# Reading a Minibinder Interface on a Response Regulator Receiver Domain

The target is a response regulator receiver protein from an Elusimicrobiota bacterium.

Target sequence: MIADIVLADDDGDLRKALSDWLRSRGHVVREAADGAQAFAMAADERPHLVIMDVVMTGLYGPATARKLEDFPGTHGIPVILMSGTTDQAALKDILKLPHIRFLRKPVDLKALDKTMRELLPEGGFTQ

Starting binder: MSAAERLRRYLSALKWLIKNEENAEELLKKYFEIYKRRAKEEGESNEEEYERVFEEVLRELRAR

Here is the predicted structure of the unmutated complex.
């Protein structure tokens, strides 16, 4: 099962750890250090999934997710937002979309795997 | 898709994202330079074409 993933987090150690884990599961991962870079990479590369931190240097993760939905070239790309805080009130509107999901940091890899399976169709990525 | 076409798609998306920012030109240049460094590290050598594409997108940004 192989997906093209854009992973954005300005914490280099966490980003490397998640990238390594995702690649060990067969995915193609491209890394971004901020939301604007992630947005532009998504528009260029059209990944199956964007995983990004809520709090990043530069463009704030929820704002990036909203821009991805508003931009025709990236509309509908599934997004997993990661946050070290539990307050989802700021994410209320964007989380109404079923392809936008939220995970609390530190990220539980079982939860990440489950969330990815729910966002990425089983038949499209098995084999 | 050509390297120039990929860069144009990347920069056009950035333009759309940042068009209303006070420092939009500075931001476009910043992310273009990052793109060039990544491309060079990956072995791509298209600098003249990249600069031409950047100037085209910059002109479009200024026209707004």
């Amino acid at each position: 099962m192989i997906a093209d993933i854009v992973l954005a987090d300005d914490d280099g150690d966490l980003r490397k750890a998640l990238s390594d884990w995702l690649r060990s599961r067969g995915h193609v991962v491209r890394e971004a250090a901020d939301g604007a870079q992630a947005f532009a990479m998504a528009a260029d590369e059209r990944p199956h999934l964007v995983i990004m931190d809520v709090v990043m240097t530069g463009l704030y993760g929820p704002a990036t997710a909203r821009k991805l939905e508003d931009f025709p070239g990236t509309h509908g790309i599934p997004v997993i937002l990661m946050s070290g805080t539990t307050d989802q009130a700021a994410l209320k509107d964007i989380l109404k979309l079923p392809h936008i999901r939220f995970l609390r940091k530190p990220v539980d890899l079982k939860a990440l795997d489950k969330t990815m399976r729910e966002l990425l169709p089983e038949g499209g990525f098995t084999q | 898709m050509s390297a120039a076409e990929r860069l144009r798609r990347y920069l056009s998306a950035l333009k759309w994202l940042i068009k209303n920012e006070e420092n939009a030109e500075e931001l476009l240049k910043k992310y273009f330079e990052i793109y060039k460094r990544r491309a060079k590290e990956e072995g791509e050598s298209n600098e003249e074409e990249y600069e031409r594409v950047f100037e085209e997108v910059l002109r479009e940004l200024r026209a707004r």

Structures and outcomes alike are computed, not measured: each effect comes from comparing how a structure prediction model scores the interfaces.

## Helix 1, from R6 to L17

Round 1 makes two swaps in the binder: A to I at position 13 and R to L at position 38. On helix 1, A13 sits against the target's F39 and F71. On helix 2, R38 only grazes the target's M41. It would seem that this pair leaves affinity for the target far lower, as the model computes it. The model no longer settles on a position for the binder, so I13 and L38 have no contacts to read. One possible reason is that I13 is too bulky for the space A13 occupies. The baseline stays as it was.

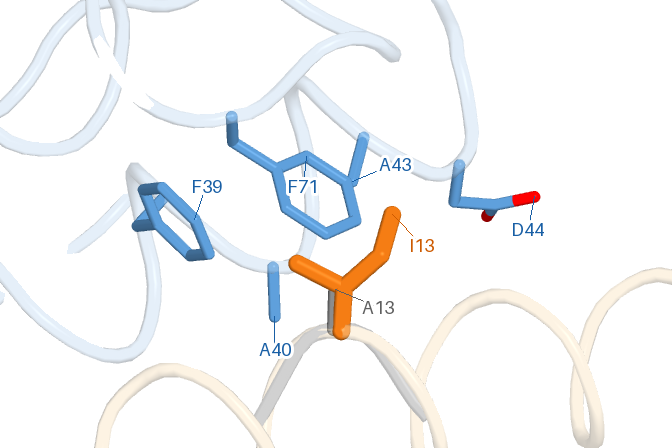
A to I at position 13, with the variant laid onto the earlier design's pose: old side chain gray, new one orange, and target residues including F39, A40, D44 and F71 blue. Throughout, dashed lines are the polar contacts of just the one model drawn; only those that persist from model to model count as bonds in the text.

Round 2 stays on helix 1 with three swaps: R to L at position 6, R to L at position 9 and L to I at position 17. R6 forms a salt bridge with the target's D44. R9 hydrogen-bonds to the backbone of D44 and lies against it, though with the target's like-charged R46 close by. L17 nestles among the target's A36, F39, L59 and K67. R6L, R9L and L17I together: predicted binding deteriorates sharply versus the baseline, which is kept. The placement is lost again. Two positive charges facing an acidic residue have gone, which probably hurts, but the round cannot separate that from the change at position 17.

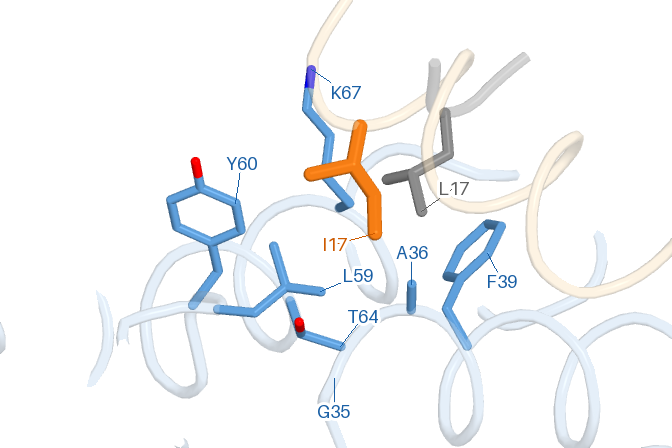
L to I at position 17, shown with target residues including A36, F39, L59 and K67.

Round 3 swaps Y to W at position 10 and W to Y at position 16. Y10 rests on the target's A40 and M41, while W16 covers the target's F39, K67, D70 and F71. The double variant's engagement with the target likely fades, and by a wide margin. No reliable pose remains for W10 or Y16. Y16 offers less surface than W16 did, which may cost contact with that broad patch, but W10 could equally be at fault. Neither swap is kept.

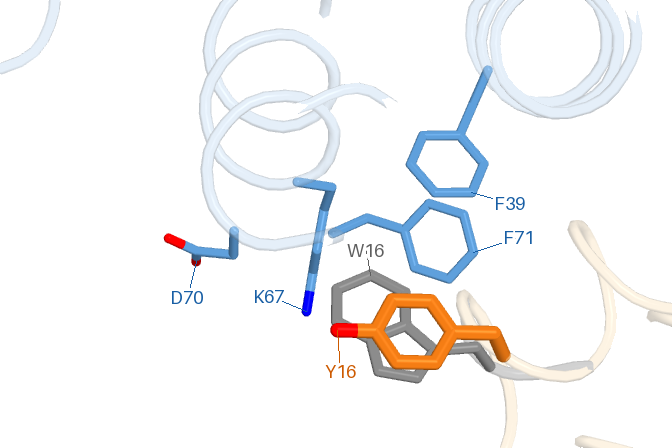
W to Y at position 16, shown with the target's F39, K67, D70 and F71.

## Where helices 1 and 2 meet the target

Round 4 swaps Y to K at position 10 and Y to A at position 35. Y10 still lies on the target's A40 and M41, and Y35, on helix 2, just reaches the target's D44. By the model's reckoning, this variant is a far weaker binder than the baseline, so the baseline stands. Its interface can't be placed with confidence. K10 puts a charge where an aromatic ring had covered A40 and M41, a plausible source of trouble, though the loss of Y35 may contribute.

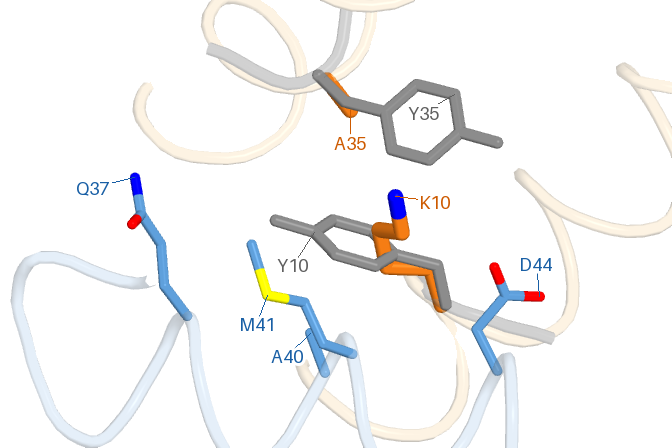
Y to K at position 10 and Y to A at position 35, shown with the target's Q37, A40, M41 and D44.

Round 5 swaps R to D at position 9 and L to F at position 17. R9 is the residue bonded to the backbone of the target's D44, and L17 is the one set among A36, F39, L59 and K67. The two swaps leave the binder a much weaker one, by prediction, and are dropped. The model finds no dependable pose. D9 would set a negative charge near the target's D44, where repulsion is likely. F17 is bulkier than L17 and may add to the damage.

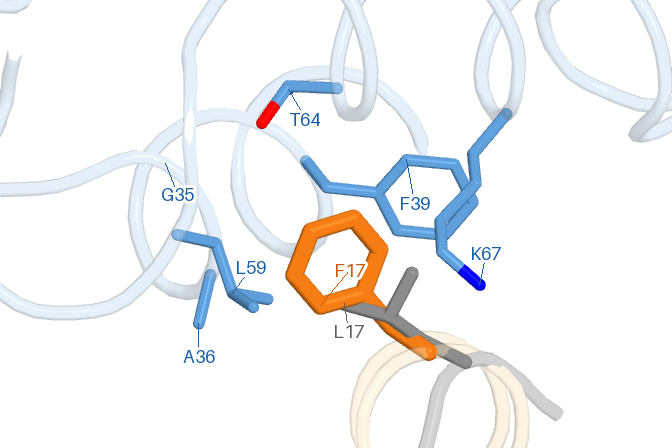
L to F at position 17, shown with target residues including A36, F39, L59 and K67.

Round 6 returns to position 9 with a swap from R to Y, and to position 16 with a swap from W to M. The old residues are the same two anchors: R9 at the target's D44, and W16 over F39, K67, D70 and F71. It would seem that the pair leaves predicted affinity for the target far lower, and the baseline is unchanged. Again, no contacts can be read for the new residues. Y9 lacks the positive charge of R9, and M16 lacks the aromatic surface of W16; either loss could matter.

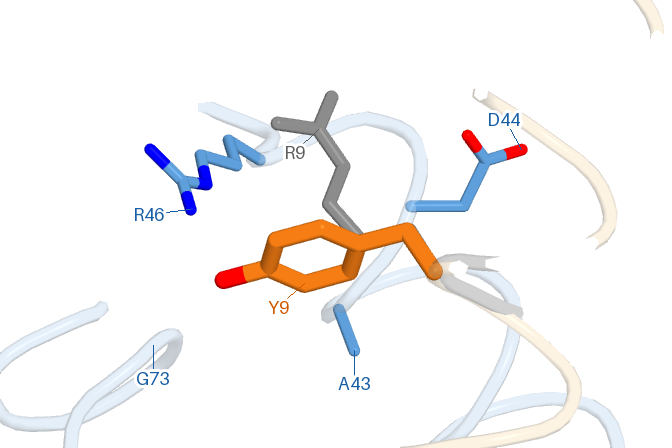
R to Y at position 9, laid onto the earlier design's pose, with the target's A43, D44, R46 and G73.

Round 7 swaps R to F at position 6 and L to I at position 14. R6 holds its salt bridge to the target's D44, and L14 sits on the target's A36 and A40. R6F with L14I: predicted binding deteriorates heavily versus the baseline, which carries on without them. The pose is lost. F6 cannot form a salt bridge with D44, a likely handicap. I14 is as greasy as L14, so nothing obvious in its chemistry accounts for a loss.

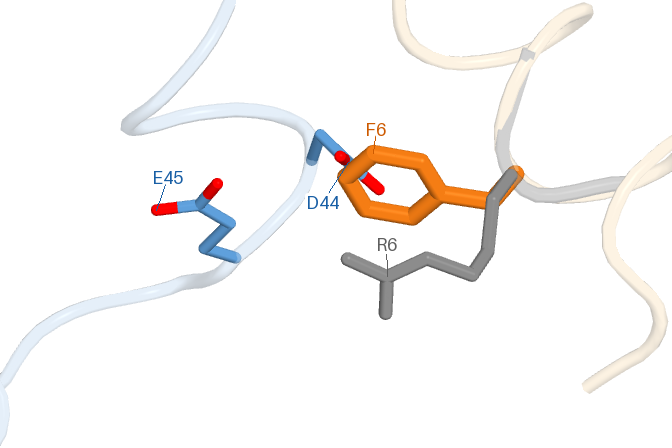
R to F at position 6, laid onto the earlier design's pose, with the target's D44 and E45.

Round 8 makes three swaps on helix 1: R to K at position 6, A to F at position 13 and W to L at position 16. They replace the salt bridge to the target's D44, the small contact with F39 and F71, and the broad cover over F39, K67, D70 and F71. The triple variant's engagement with the target likely fades, once more by a large amount, and none of the three is adopted. The model can't place it securely. K6 keeps the positive charge, so suspicion falls more naturally on the large F13 or the smaller L16, without proof against either.

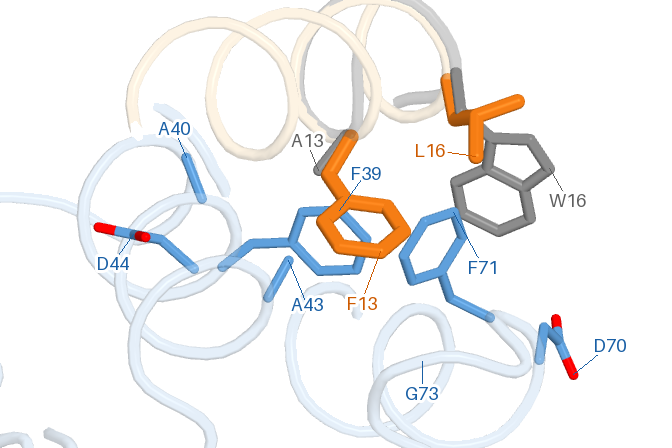
A to F at position 13 and W to L at position 16, laid onto the earlier design's pose, with target residues including F39, D70 and F71.

## Position 10 and its surroundings

Round 9 swaps Y to F at position 10, R to Q at position 38 and E to Q at position 51. Y10 lies on the target's A40 and M41, R38 brushes M41, and E51, on helix 3, has no steady contact with the target. By the model's reckoning, this variant is a stronger binder than the baseline, a plain gain. All three swaps carry forward. F10 keeps A40 and M41 and also reaches D44; Q38 now lightly touches the target's E31 and Q37; Q51 still touches nothing steadily. L14 loses its hold on A36. A ring without a hydroxyl may suit greasy A40 and M41, but the three swaps are not tested apart.

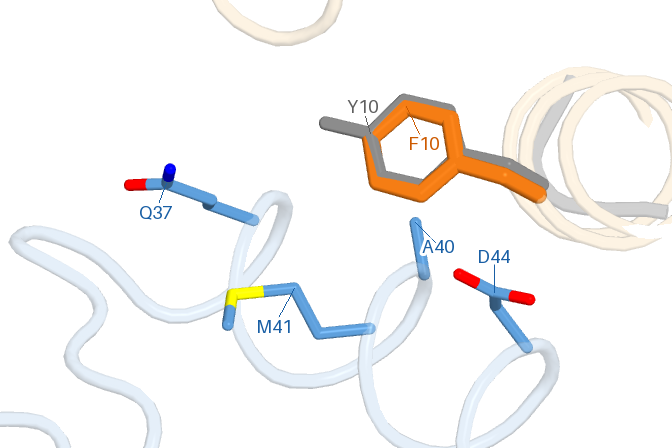
Y to F at position 10, shown with the target's Q37, A40, M41 and D44.

Round 10 swaps L to R at position 14, Y to F at position 31 and I to F at position 34. L14 now rests on the target's A40 alone. On helix 2, Y31 hydrogen-bonds to the target's D34 and lies against D34, A36 and Q37, while I34 just meets Q37. The three swaps leave the binder a far weaker one in the model's estimate, and the baseline keeps its residues. No trustworthy pose survives. F31 has no hydroxyl with which to keep the bond to D34, and R14 brings charge to a greasy contact; both are reasonable suspects.

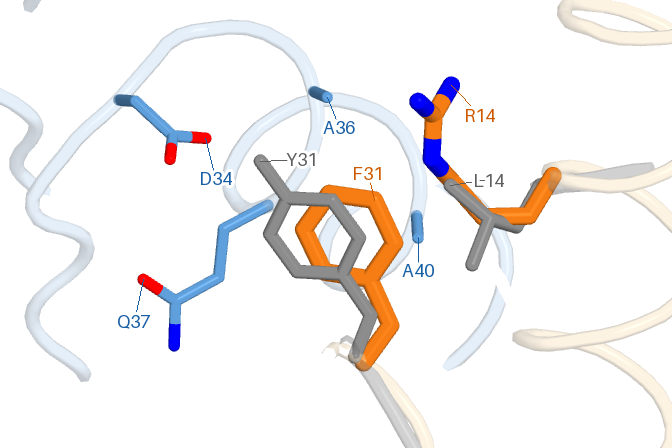
Y to F at position 31 and L to R at position 14, laid onto the earlier design's pose, with the target's D34, A36, Q37 and A40.

Round 11 swaps R to E at position 9 and A to Y at position 13. R9 still bonds to the backbone of the target's D44, and A13 still touches F39 and F71. It would seem that the pair leaves affinity far lower, as predicted, so neither swap is kept. The new residues have no reliable placement. E9, like D9 earlier, sets a negative charge near D44, and Y13 is much larger than A13.

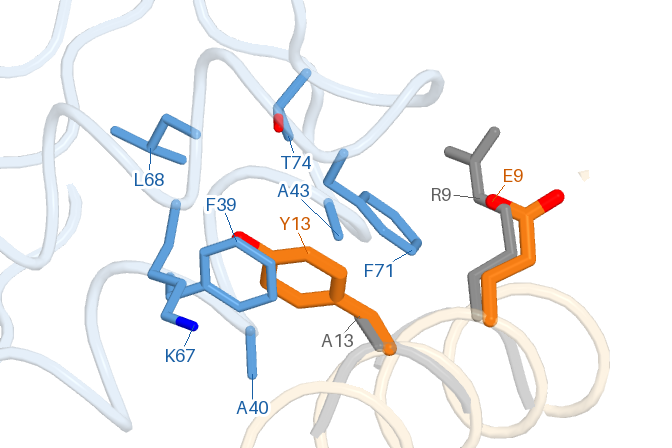
A to Y at position 13 and R to E at position 9, laid onto the earlier design's pose, with target residues including F39, A40, K67 and F71.

Round 12 swaps F back to Y at position 10 and A to R at position 13. F10 covers the target's A40, M41 and D44; A13 meets F39 and F71. F10Y with A13R: predicted binding deteriorates severely versus the baseline, which stays in place. The pose dissolves. The starting design held Y10 in a confident interface, so the long, charged R13 beside two aromatic residues is the likelier culprit, though the pair was never split.

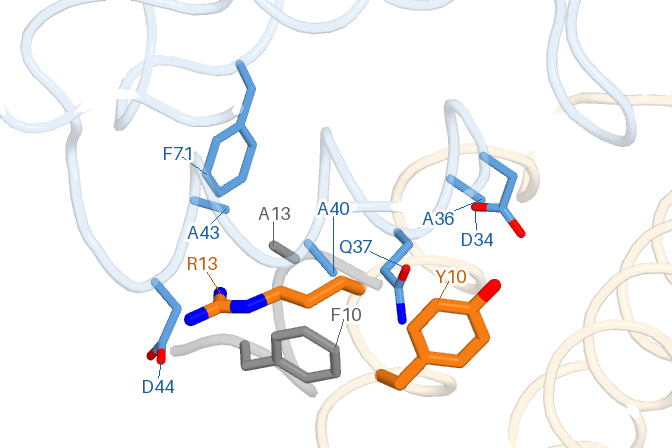
A to R at position 13 and F to Y at position 10, shown with target residues including A40, D44 and F71.

Round 13 swaps F to H at position 10, Y to R at position 31 and Q to M at position 38. F10 lies on the target's A40, M41 and D44, Y31 bonds to D34, and Q38 lightly touches E31 and Q37. The variant's engagement with the target likely fades, again greatly, and the baseline is retained. Nothing can be read from the new contacts. H10 is more polar than F10, and R31, though its charge could suit D34, gives up the aromatic ring. The round can't say which swap matters most.

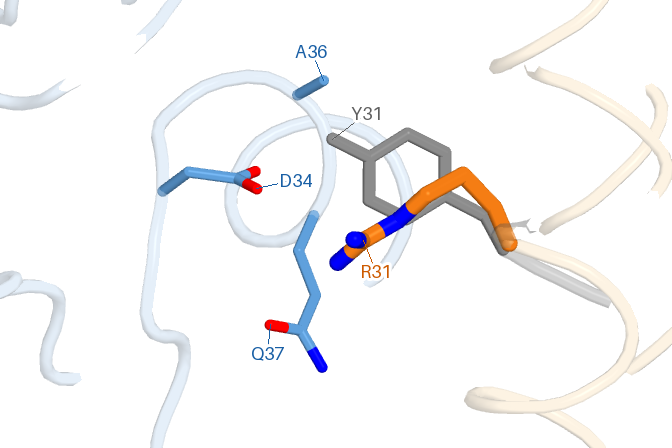
Y to R at position 31, laid onto the earlier design's pose, with the target's D34, A36 and Q37.

## The D44 end of helix 1

Round 14 swaps R to H at position 6 and E to A at position 48. In the current baseline R6 only skims the target's D44, and E48, on helix 3, has no steady contact. By the model's reckoning, this variant is a far stronger binder than the baseline, and both swaps carry forward. H6 hydrogen-bonds to D44 and rests against it, while R9 gains a salt bridge to the same residue. A48 still touches nothing steadily. H6 is polar and can carry positive charge, which suits an acidic partner, so it probably contributes, though E48A came along untested.

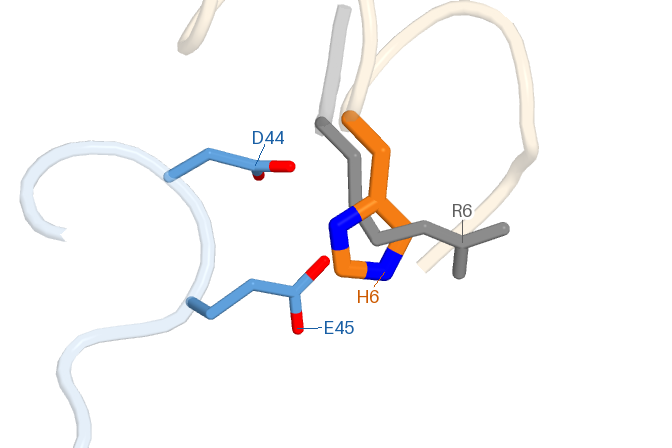
R to H at position 6, shown with the target's D44 and E45.

Round 15 swaps A to G at position 13 and L to T at position 14. A13 contacts the target's F39 and F71, and L14 now makes only light contact with A36 and A40. The two swaps leave the binder a much weaker one, the model predicts, and are set aside. The pose is gone. G13 has no side chain to offer the two aromatic residues, and T14 is more polar than L14; either may be responsible.

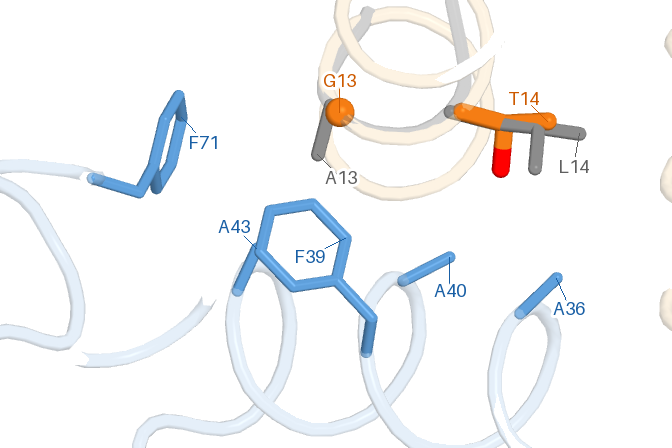
A to G at position 13 and L to T at position 14, laid onto the earlier design's pose, with target residues including A36, F39, A40 and F71.

## The loop, helix 3 and position 34

Round 16 swaps E to R at position 44, in a loop, and Y to E at position 50, on helix 3. Neither old residue has a steady contact with the target. It would seem that the pair leaves predicted affinity about where it was, and the baseline is kept. R44 and E50 make no steady contact either, which fits so small an effect despite the changes in charge.

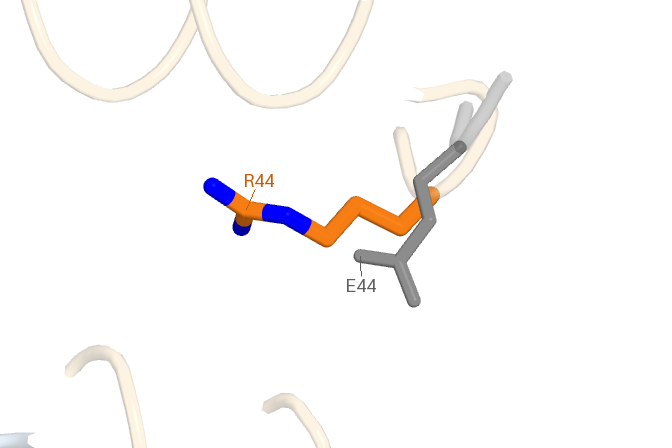
E to R at position 44, with no target residue close enough to be drawn.

Round 17 swaps I to L at position 34 and repeats E to R at position 44. I34 lightly touches the target's Q37, and E44 touches nothing steadily. I34L with E44R: predicted binding holds roughly steady versus the baseline, which is not replaced. L34 makes the same light contact with Q37, and R44 remains clear of the target. Trading one greasy side chain for another of equal size likely changes little here.

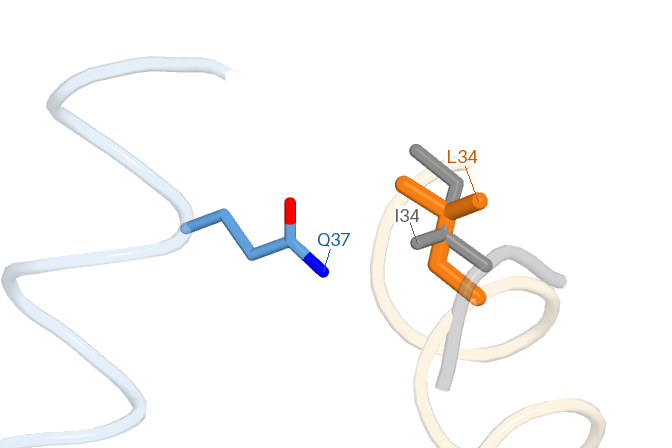
I to L at position 34, shown with the target's Q37.

## Helix 2 beside D34 and Q37

Round 18 swaps L to V at position 14, on helix 1, and Y to W at position 31, on helix 2. L14 lightly touches the target's A36 and A40; Y31 bonds to D34 and lies against D34, A36 and Q37. The variant's engagement with the target likely fades, and heavily, so the baseline remains. No firm pose is found. W31 keeps an aromatic ring but is larger and lacks Y31's hydroxyl, which may disturb the contact with D34. V14 is shorter than L14 and could also contribute.

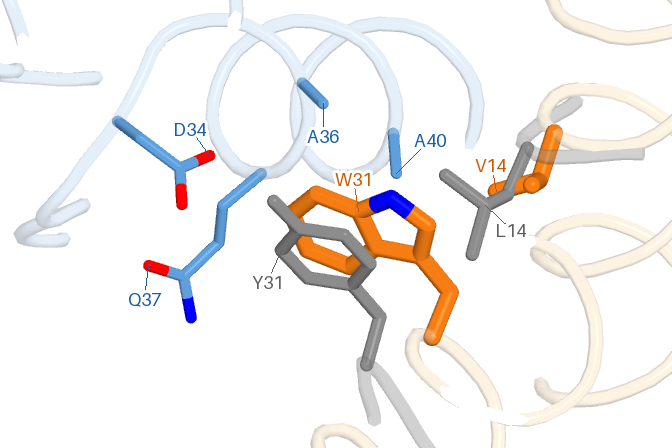
Y to W at position 31 and L to V at position 14, shown with the target's D34, A36, Q37 and A40.

Round 19 swaps L to A at position 14 and Q to S at position 38. L14 has its light contact with the target's A36 and A40, and Q38 now hydrogen-bonds to the target's Q37. By the model's reckoning, this variant is a far weaker binder than the baseline, and neither swap is kept. The binder's placement is lost. Both new side chains are smaller, so each may reach less of the target, but their shares can't be divided.

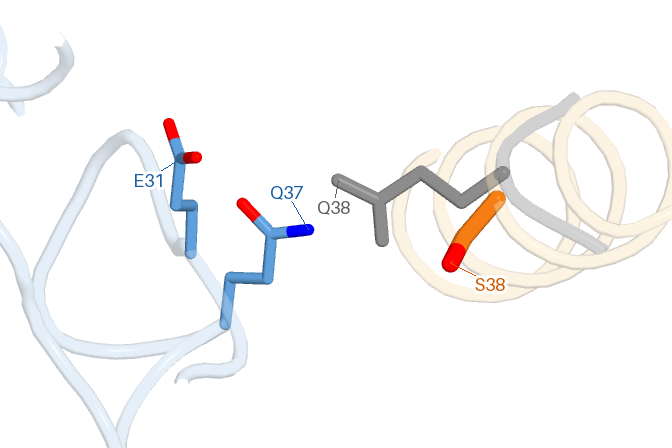
Q to S at position 38, laid onto the earlier design's pose, with the target's E31 and Q37.

The best design overall is therefore the baseline set in round 14. It carries F10, Q38 and Q51 from round 9, plus H6 and A48, and is predicted to bind far better than the start.

Final binder: MSAAEHLRRFLSALKWLIKNEENAEELLKKYFEIYKRQAKEEGESNEAEYQRVFEEVLRELRAR

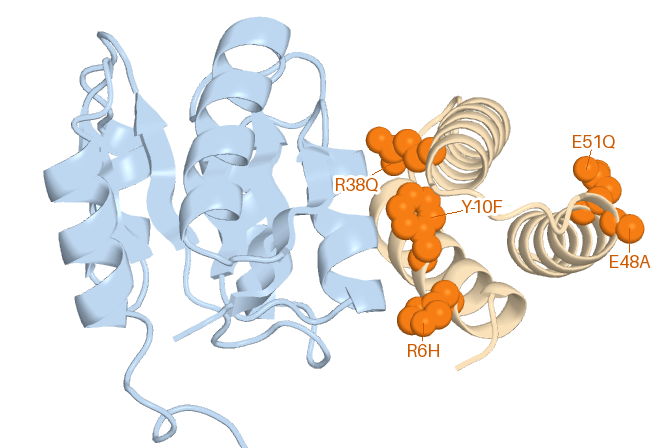
The whole final complex, target pale blue and binder pale orange, with the side chains that differ from the start as orange spheres.

## What this target wants from a binder

The predictions favor a helix 1 that does most of the work. Near the target's D44, they favor polar or positive side chains: H at position 6 and R at position 9. L, Y, D and E at position 9 all appear in variants that lose badly, so greasy or negative residues are best avoided there.

Position 10 favors an aromatic ring over A40 and M41, with F in the best design; W, K and H all sit in losing combinations. Position 13 favors a small A facing F39 and F71: larger I, F, Y and R fare poorly, and so does G. Position 16 favors W, with its broad surface, over Y, M or L. Position 17 favors L, and even greasy I and F come with losses. L14 is puzzling. Its contacts are light by the end, yet every replacement tried falls in a losing round.

On helix 2, the predictions favor Y at position 31, which offers both a ring and a hydroxyl near D34. They also favor Q at position 38, beside Q37. Positions 44 and 50 look tolerant, as does a swap from I to L at position 34.

One caution covers all of this: every round combined swaps, so most blame and credit is shared. Whether any of these designs really binds is unknown.